# Shaping an antibody against ribosomal protein eL33

An arginine, the second of an adjacent pair, sits in a loop of archaeal large ribosomal subunit protein eL33, surrounded in the starting model by side chains from both chains of an antibody Fv. Here that Fv is mutated step by step, and each mutant is compared with the working design, the best one so far. Every structure is a prediction, and the effect of each mutation is computed from it, not measured.

Target: MEGTIMNYRRGLGTQRTNQYIVQVEGVKEKSKADSLSGRKVVWKTTSGKEIVGKISKAHGNSGAVLARFNQGLPGQAVGTKVAISD

Starting Fv: VH: QVQLVQSGAEVKKPGASVKVSCKASGYSDDDYIMNWVRQATGQGLEWMGGMDVDEGDTGYAQKFQGRVTMTTNTAISTAYMELSSLRSEDTAVYYCVREEPFVSGGKLYYIEEPWGQGTLVTVSS VL: QSVLTQPPSASGTPGQRVTISCSGSSSLIANGYVSWYQQLPGTAPKLLIYSDNQRHSGVPDRFSGSKSGTSASLAIGGLQSEDEADYYCAAIGSGPNGITVFGGGTRLTVL

In silico complex, binder last:
Amino acid sequence: MEGTIMNYRRGLGTQRTNQYIVQVEGVKEKSKADSLSGRKVVWKTTSGKEIVGKISKAHGNSGAVLARFNQGLPGQAVGTKVAISD
Amino acid sequence: QVQLVQSGAEVKKPGASVKVSCKASGYSDDDYIMNWVRQATGQGLEWMGGMDVDEGDTGYAQKFQGRVTMTTNTAISTAYMELSSLRSEDTAVYYCVREEPFVSGGKLYYIEEPWGQGTLVTVSS
Amino acid sequence: QSVLTQPPSASGTPGQRVTISCSGSSSLIANGYVSWYQQLPGTAPKLLIYSDNQRHSGVPDRFSGSKSGTSASLAIGGLQSEDEADYYCAAIGSGPNGITVFGGGTRLTVL
């Protein structure tokens, strides 16, 4: 399944470059978003290199999730797709 | 439907500390940021800082760094802002403000409501 | 230092359209999330506009928000006497280090 990187998690003056708000395709409620906790997420660079992360939990009540990646994503990653697997 | 109810007005002497509470009612979700904003009489709104109530992370405006501490007690849905080393210019109304992210139509939004009713803190000798 | 700049005052007559500006850095305005508040004397601020241009529930459609470049605007059409108040912009800055900044406020007088 796919998701879209919406933005960084808000940093409150502290840098949080590896946490992102992700909208998962077809998920519109908190309970379904929470069921995705622990799933692997993968973002691909333009050269095909993969940056891997995991869904931490639902974010908000509208079906978005927080994802934590092993390293920060480049700024152009906002608005792009990620792959979500088991 | 969510309401933020703040603790009552306080009178403090210079050098003391104040701790203002902000209780959320009708809501149990922890996916928001609690912001604190103050307003001195006849002055503008000033952001003091915020706390991600889920992760416990805080960020403070530079002006208040070292004097402000924001905490929560999630068991009773209450946020706290403590300001130390009070001065007369800290006399103000202090507000808590909930900030909730949401996604609609493929876009991310932030909505800054509700506001608490405000807590007047008066610092005088 | 992160600053949002508003004119200190604005005025109009009933029925006119008034625009209140808010300018700041690219990270605050262009790439951030701008909100607008109305404050009547002795009351807490009331949210009018969130996330640049989204009208909060119960706010009349004569209030609108917009932004272009490093400037945001609140427009009030069909001005009414009850619109006499203080108006604040605020912004959530973009990027992982985002902070919140308030403008200095604009006192609107309805003549």

Numbering runs sequentially along each chain. Antibody residues are marked HC (heavy chain) or LC (light chain), and unmarked residues belong to the target. The arginine in question is Arg10. Its loop also carries Arg9, Leu12 and Arg16, while nearby strands contribute Met6, Ile21, Gln23, Lys57 and Leu66.

## Arg10 and the rim of the site

LC I92D/I99K leaves computed binding about level. In CDR-L3, LC Ile92 lies against Arg10, and LC Ile99 only grazes Arg10, Leu12 and Gly13. An aspartate could in principle pair with the arginine, but the mutant's placement is too uncertain to tell. The starting sequence remains the working design.

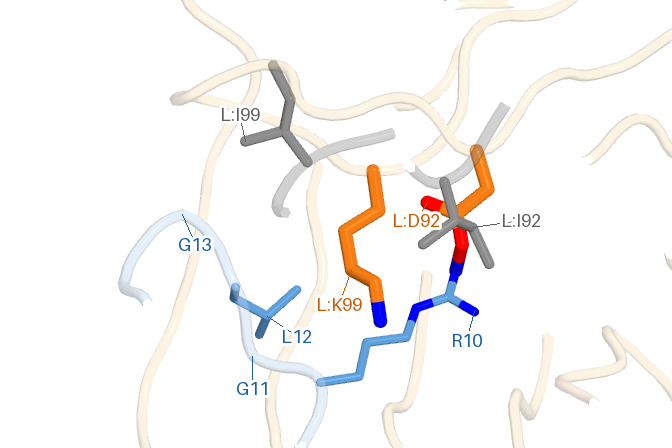
LC I92D/I99K near target Arg10, Gly11, Leu12 and Gly13, with old side chains in gray, new ones in orange and target residues in blue. These views use one predicted model apiece and draw its polar contacts as dashes; the text goes by what most predictions agree on, which may be fewer bonds.

With HC I33P/E99K, computed binding goes down. HC Ile33 of CDR-H1 rests on Arg10 and Leu12, and HC Glu99 of CDR-H3 forms a salt bridge with Arg10. The mutant has no reliable pose. Lysine may repel the arginine and proline may distort its own backbone, but their effects cannot be separated. Both are dropped.

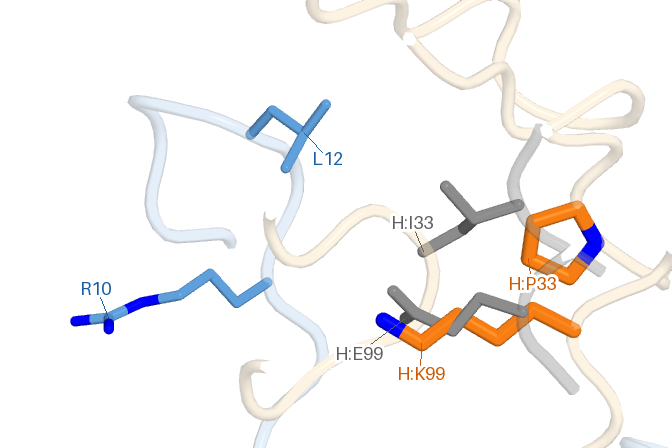
HC I33P/E99K beside target Arg10 and Leu12.

HC D29P/Y110E with LC Y33F also lowers computed binding and is discarded. The mutations remove the carboxylate of HC Asp29 that pairs with Lys30, the ring of HC Tyr110 that skims Tyr8, Arg10 and Ile21, and the hydroxyl of LC Tyr33 that bonds to Asn7. The new pose is uncertain, and any of these could be responsible.

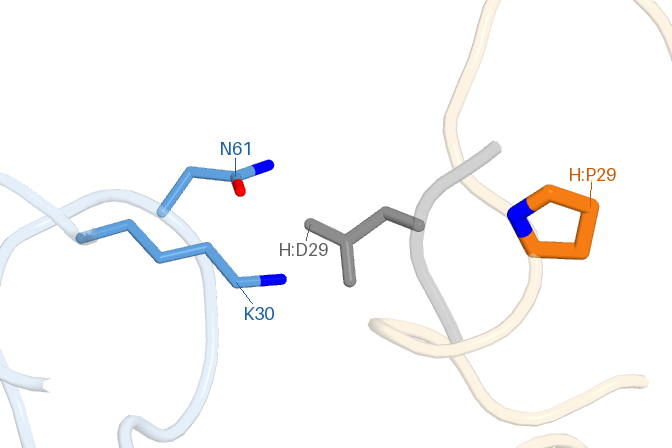
HC D29P near target Lys30 and Asn61, with the mutant laid onto the earlier design's pose.

## CDR-H3 and the strand surface

HC P101F raises computed binding and enters the working design. The proline in CDR-H3 touches only His59. Phenylalanine keeps that contact, extends to Ile21 and Leu66, and adds a backbone hydrogen bond to His59, although LC Gly98 loses its bond to Leu12. The ring probably helps by covering nonpolar surface beyond the reach of proline.

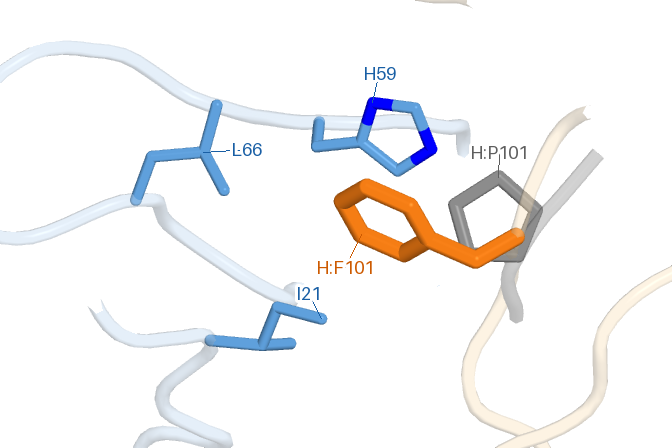
HC P101F with target Ile21, His59 and Leu66.

## Along the arginine-rich loop

Computed binding falls for HC I33V/D57S/G59H, which is set aside. Valine shortens the side chain lying on Arg10 and Leu12, serine removes the charge that pairs HC Asp57 with Arg16, and histidine adds bulk where HC Gly59 bonds to Leu12, backbone to backbone. Without a trustworthy pose, the loss cannot be assigned to any one of them.

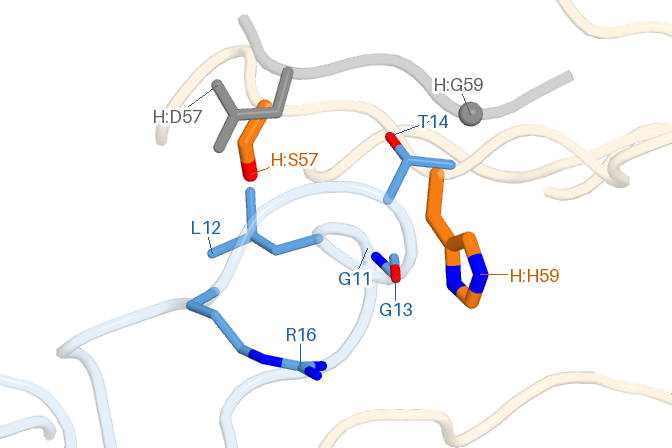
HC D57S/G59H near target Gly11, Leu12, Gly13, Thr14 and Arg16.

HC G59L/Y110W likewise sends computed binding down. The leucine leans on Leu12 in place of the glycine's backbone bond, while the tryptophan makes no lasting contact. HC Phe101 also trades Ile21 and His59 for Arg10, suggesting that added bulk disturbs the fit. Neither mutation is kept.

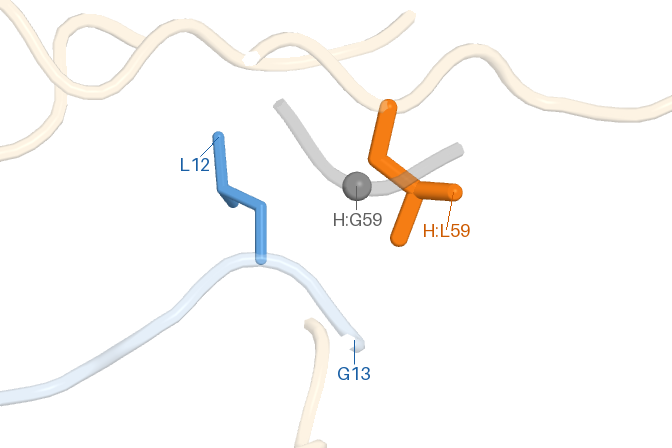
HC G59L beside target Leu12 and Gly13.

HC D52H/D57W drives computed binding sharply up, and both join the working design. These CDR-H2 aspartates form salt bridges, HC Asp52 with Arg9 and HC Asp57 with Arg16. The histidine instead hydrogen-bonds to Arg9 and the backbone of Arg10, and presses against Arg9 and Leu12, while the tryptophan lies against Arg16. Elsewhere, HC Asp31 reaches Leu66 and HC Glu55 bonds to Gln19.

Arginine offers a flat guanidinium group and a hydrocarbon stem as well as a charge, so a ring can be a better partner than an exposed carboxylate. That is a plausible explanation here, though the credit belongs to the pair.

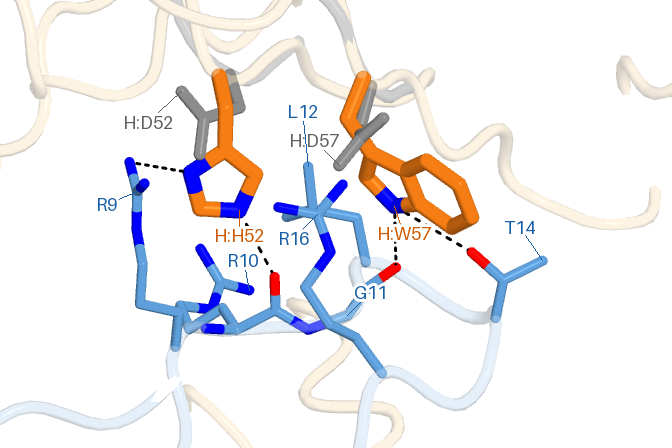
HC D52H/D57W among target Arg9, Arg10, Gly11, Leu12, Thr14 and Arg16.

HC Y110E, this time alone, makes computed binding drop steeply and is rejected. The tyrosine now rests against Arg10, whereas glutamate finds no stable partner despite its complementary charge. HC Phe101 shifts from His59 to Arg10, and HC Asp31 leaves Lys57 and Leu66. The tyrosine ring seems to support the arrangement of its neighbours as well as touching the target.

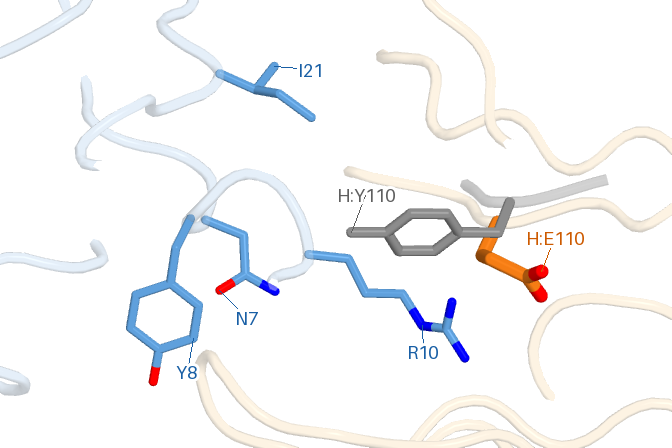
HC Y110E near target Asn7, Tyr8, Arg10 and Ile21.

Computed binding rises with HC G56D, which is carried forward. The CDR-H2 glycine has no persistent contact, but the aspartate hydrogen-bonds to Arg16 through its backbone. LC Asn97 gains a bond to Gln15, while some packing on Leu12, Gly13 and Ala64 is lost. No new salt bridge appears, so the benefit may come from a better loop shape or general attraction to this basic surface.

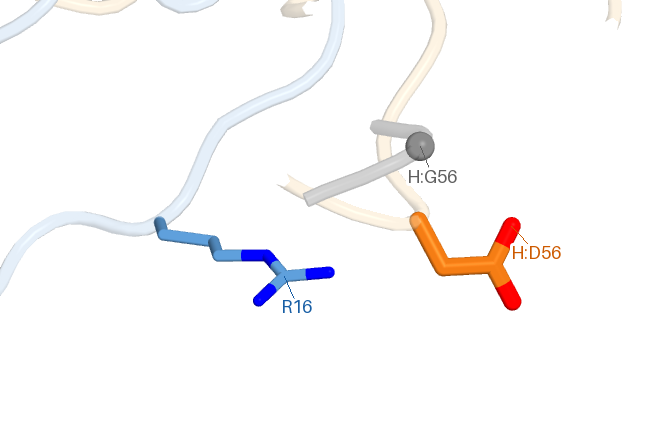
HC G56D beside target Arg16.

## The His59 patch and its surroundings

HC F101M reduces computed binding, so phenylalanine stays. Methionine still touches Ile21 and His59 but misses Leu66 and loses the backbone bond to His59. HC Asp31 also gives up Lys57, His59 and Leu66 for the backbone of Gly60. A flexible chain apparently fills this patch less well than a rigid ring.

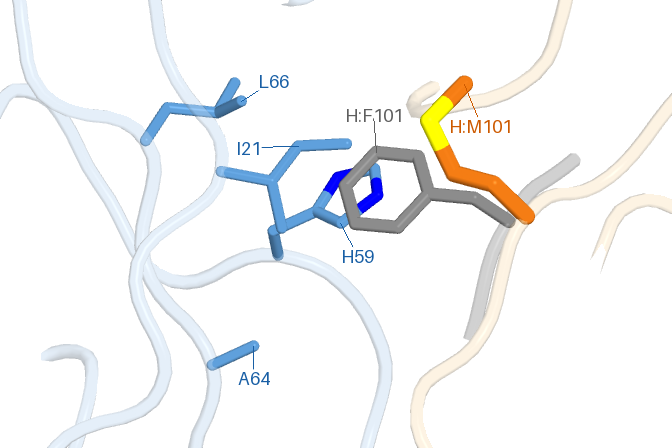
HC F101M with target Ile21, His59, Ala64 and Leu66.

HC G106T makes little difference to computed binding and is not adopted. Glycine and threonine alike merely brush Met6, so this CDR-H3 position appears too peripheral for a small side chain to matter.

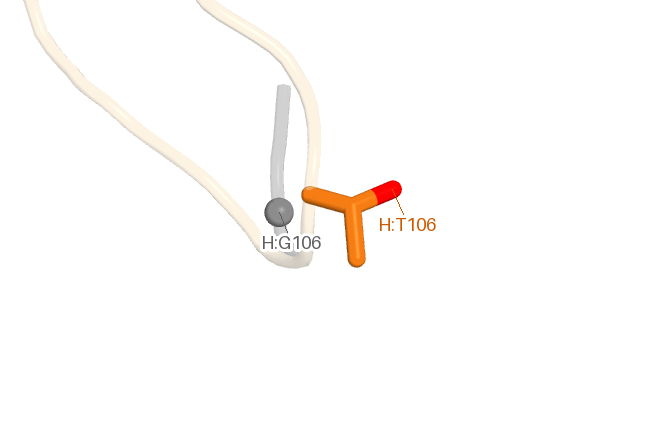
HC G106T, with no target residue close enough to be drawn.

For HC F101A/Y110H, computed binding declines, and the working design stands. Alanine keeps the backbone bond to His59 but none of the ring's packing. Histidine only skirts Arg10 and lacks the hydrogen bond that HC Tyr110 now makes to Asn7. New contacts elsewhere, including a salt bridge from HC Asp31 to Arg9, evidently fail to compensate for shrinking both side chains.

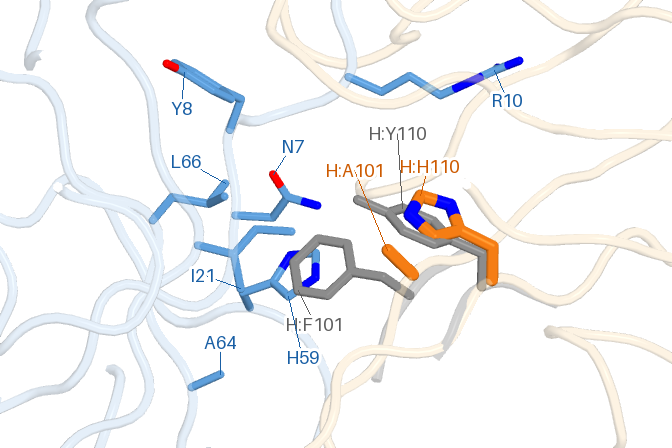
HC F101A/Y110H near target Asn7, Tyr8, Arg10, Ile21, His59, Ala64 and Leu66.

HC D30E/F101L with LC I99F causes a large fall in computed binding and is abandoned. The longer glutamate loses the salt bridge between HC Asp30 and Lys57. Leucine, like methionine, reaches Ile21 and His59 but lacks the Leu66 contact and the backbone bond. LC Phe99 touches Gly13 where isoleucine touched Leu12. Several losses coincide, so the size of the fall cannot be blamed on leucine alone.

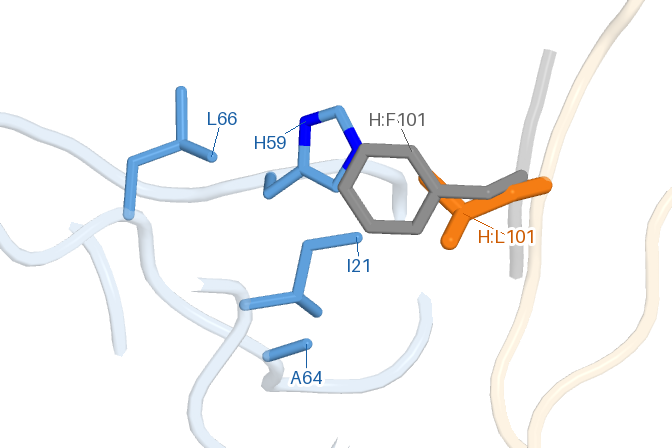
HC F101L with target Ile21, His59, Ala64 and Leu66.

HC D31S/E100D with LC I99V lifts computed binding, and all three pass into the working design. Serine keeps the hydrogen bond from HC Asp31 to His59 but sheds its packing on Lys57, His59 and Leu66. HC Asp100 bonds to His59, which the longer glutamate only approached, and LC Val99 sits loosely by Arg10, Leu12 and Gly13. Short polar groups may suit the space around His59, but no mutation is tested alone.

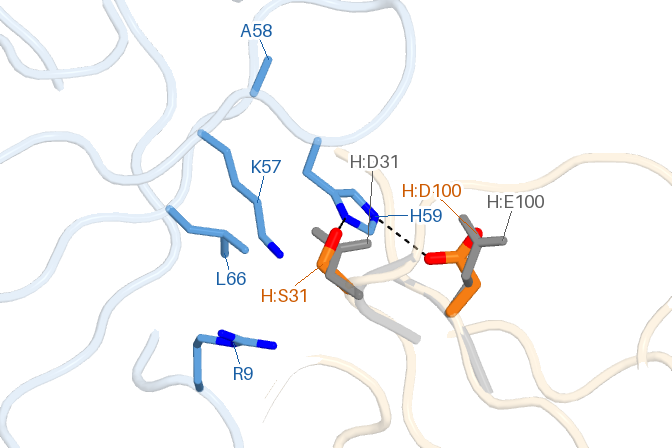
HC D31S/E100D near target Arg9, Lys57, Ala58, His59 and Leu66.

## Met6, Gln23 and the CDR-L3 edge

HC V103H pushes computed binding far down and is rejected. Like the valine in CDR-H3, histidine contacts Met6 and Gln23, and it even adds a hydrogen bond to Gln23. HC Leu108, however, loses Met6. The contacts hardly explain so large a drop, though the ring may crowd the site.

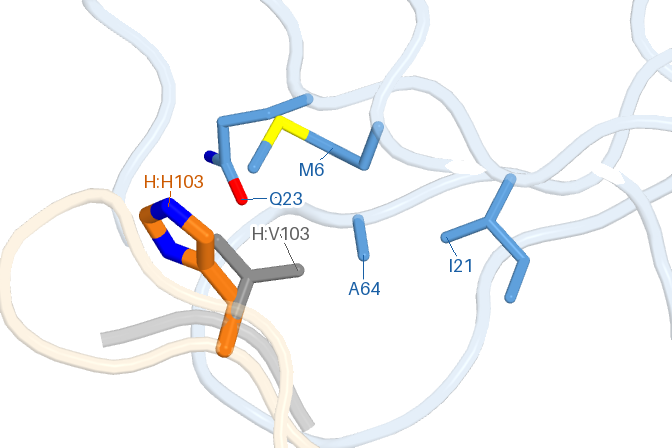
HC V103H with target Met6, Ile21, Gln23 and Ala64.

With HC V103I, computed binding holds roughly steady, and valine is retained. Isoleucine stays against Gln23 and exchanges Met6 for Ala64, apparently an even trade of one nonpolar contact for another.

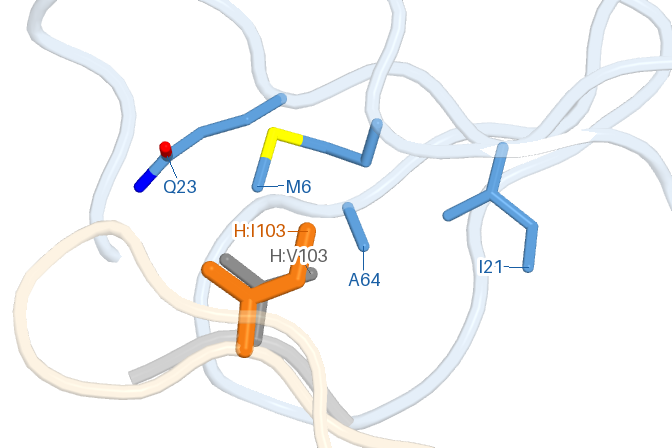
HC V103I with target Met6, Ile21, Gln23 and Ala64.

HC V103T leaves computed binding essentially unchanged too, and is not taken up. Threonine, close to valine in shape, keeps Met6 and hydrogen-bonds to Gln23. Since both threonine and histidine make that bond, a compact, branched shape seems to matter more here than polarity.

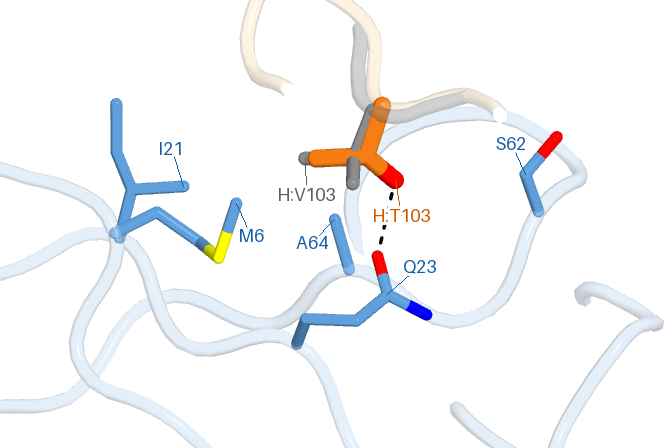
HC V103T with target Met6, Ile21, Gln23, Ser62 and Ala64.

Computed binding goes down with HC L108T and LC N97R, so neither is kept. HC Leu108 covers Met6, Asn7 and Ile21, which threonine scarcely reaches. LC Arg97 lies against Gly13 without the asparagine's backbone bond, and HC Asp56 and HC Trp57 lose their bonds to Arg16 and Thr14. Lost nonpolar cover and added positive charge near a basic loop could both contribute.

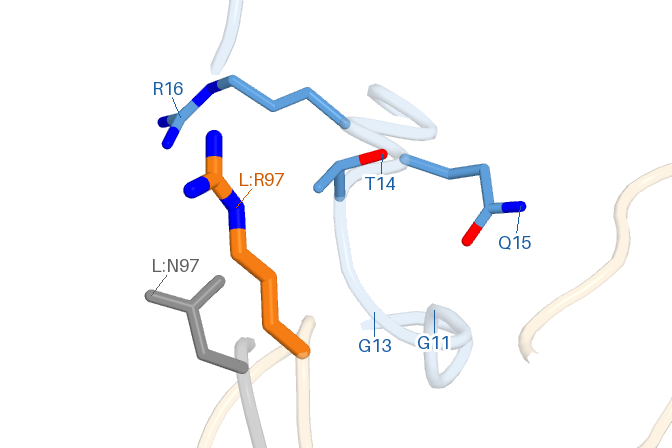
LC N97R near target Gly11, Gly13, Thr14, Gln15 and Arg16.

## What eL33 asks of a binder

The best design carries HC D31S/D52H/G56D/D57W/E100D/P101F and LC I99V. Its computed binding is far above that of the starting Fv, and its interface is predicted with confidence.

Final Fv: VH: QVQLVQSGAEVKKPGASVKVSCKASGYSDDSYIMNWVRQATGQGLEWMGGMHVDEDWTGYAQKFQGRVTMTTNTAISTAYMELSSLRSEDTAVYYCVREDFFVSGGKLYYIEEPWGQGTLVTVSS VL: QSVLTQPPSASGTPGQRVTISCSGSSSLIANGYVSWYQQLPGTAPKLLIYSDNQRHSGVPDRFSGSKSGTSASLAIGGLQSEDEADYYCAAIGSGPNGVTVFGGGTRLTVL

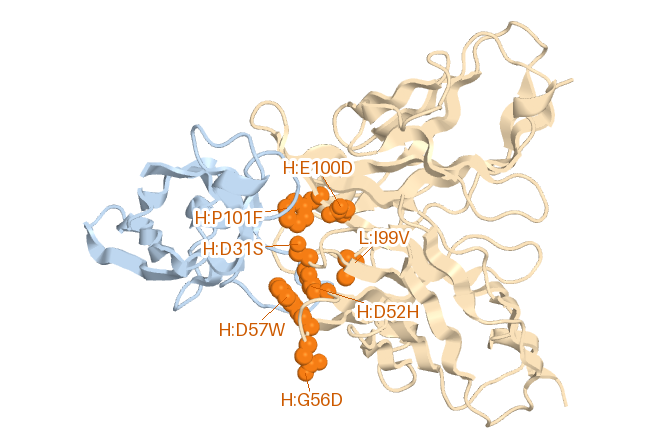
The whole final complex, with the target in pale blue, the antibody in pale orange and side chains that differ from the start as orange spheres.

On the arginine-rich loop, the predictions favor a mixture of rings and acids. HC His52 engages Arg9, and HC Trp57 spreads across Arg9, Arg10, Gly11, Arg16 and Gln19, with HC Asp56 beside it. HC Tyr110 flanks Arg10 and bonds to Asn7. Salt bridges run from HC Glu99 to Arg10, from HC Asp54 and HC Glu55 to Arg9, and from HC Asp30 to Lys57, although none is tested in isolation.

On the strands, they favor phenylalanine at HC 101 to span Ile21, His59 and Leu66, and a compact, branched residue at HC 103. The best design also keeps leucine at HC 108 and places short hydrogen-bonding side chains at HC 31 and HC 100, next to His59.

The clearest things to avoid, by these predictions, are glutamate at HC 110, histidine at HC 103 and a nonaromatic replacement for HC Phe101. Bulk at HC 59 and positive charge at HC 99 or LC 97 are also suspect, though seen only in combination. Even on this basic surface, a well-placed ring can be predicted to serve better than another negative charge.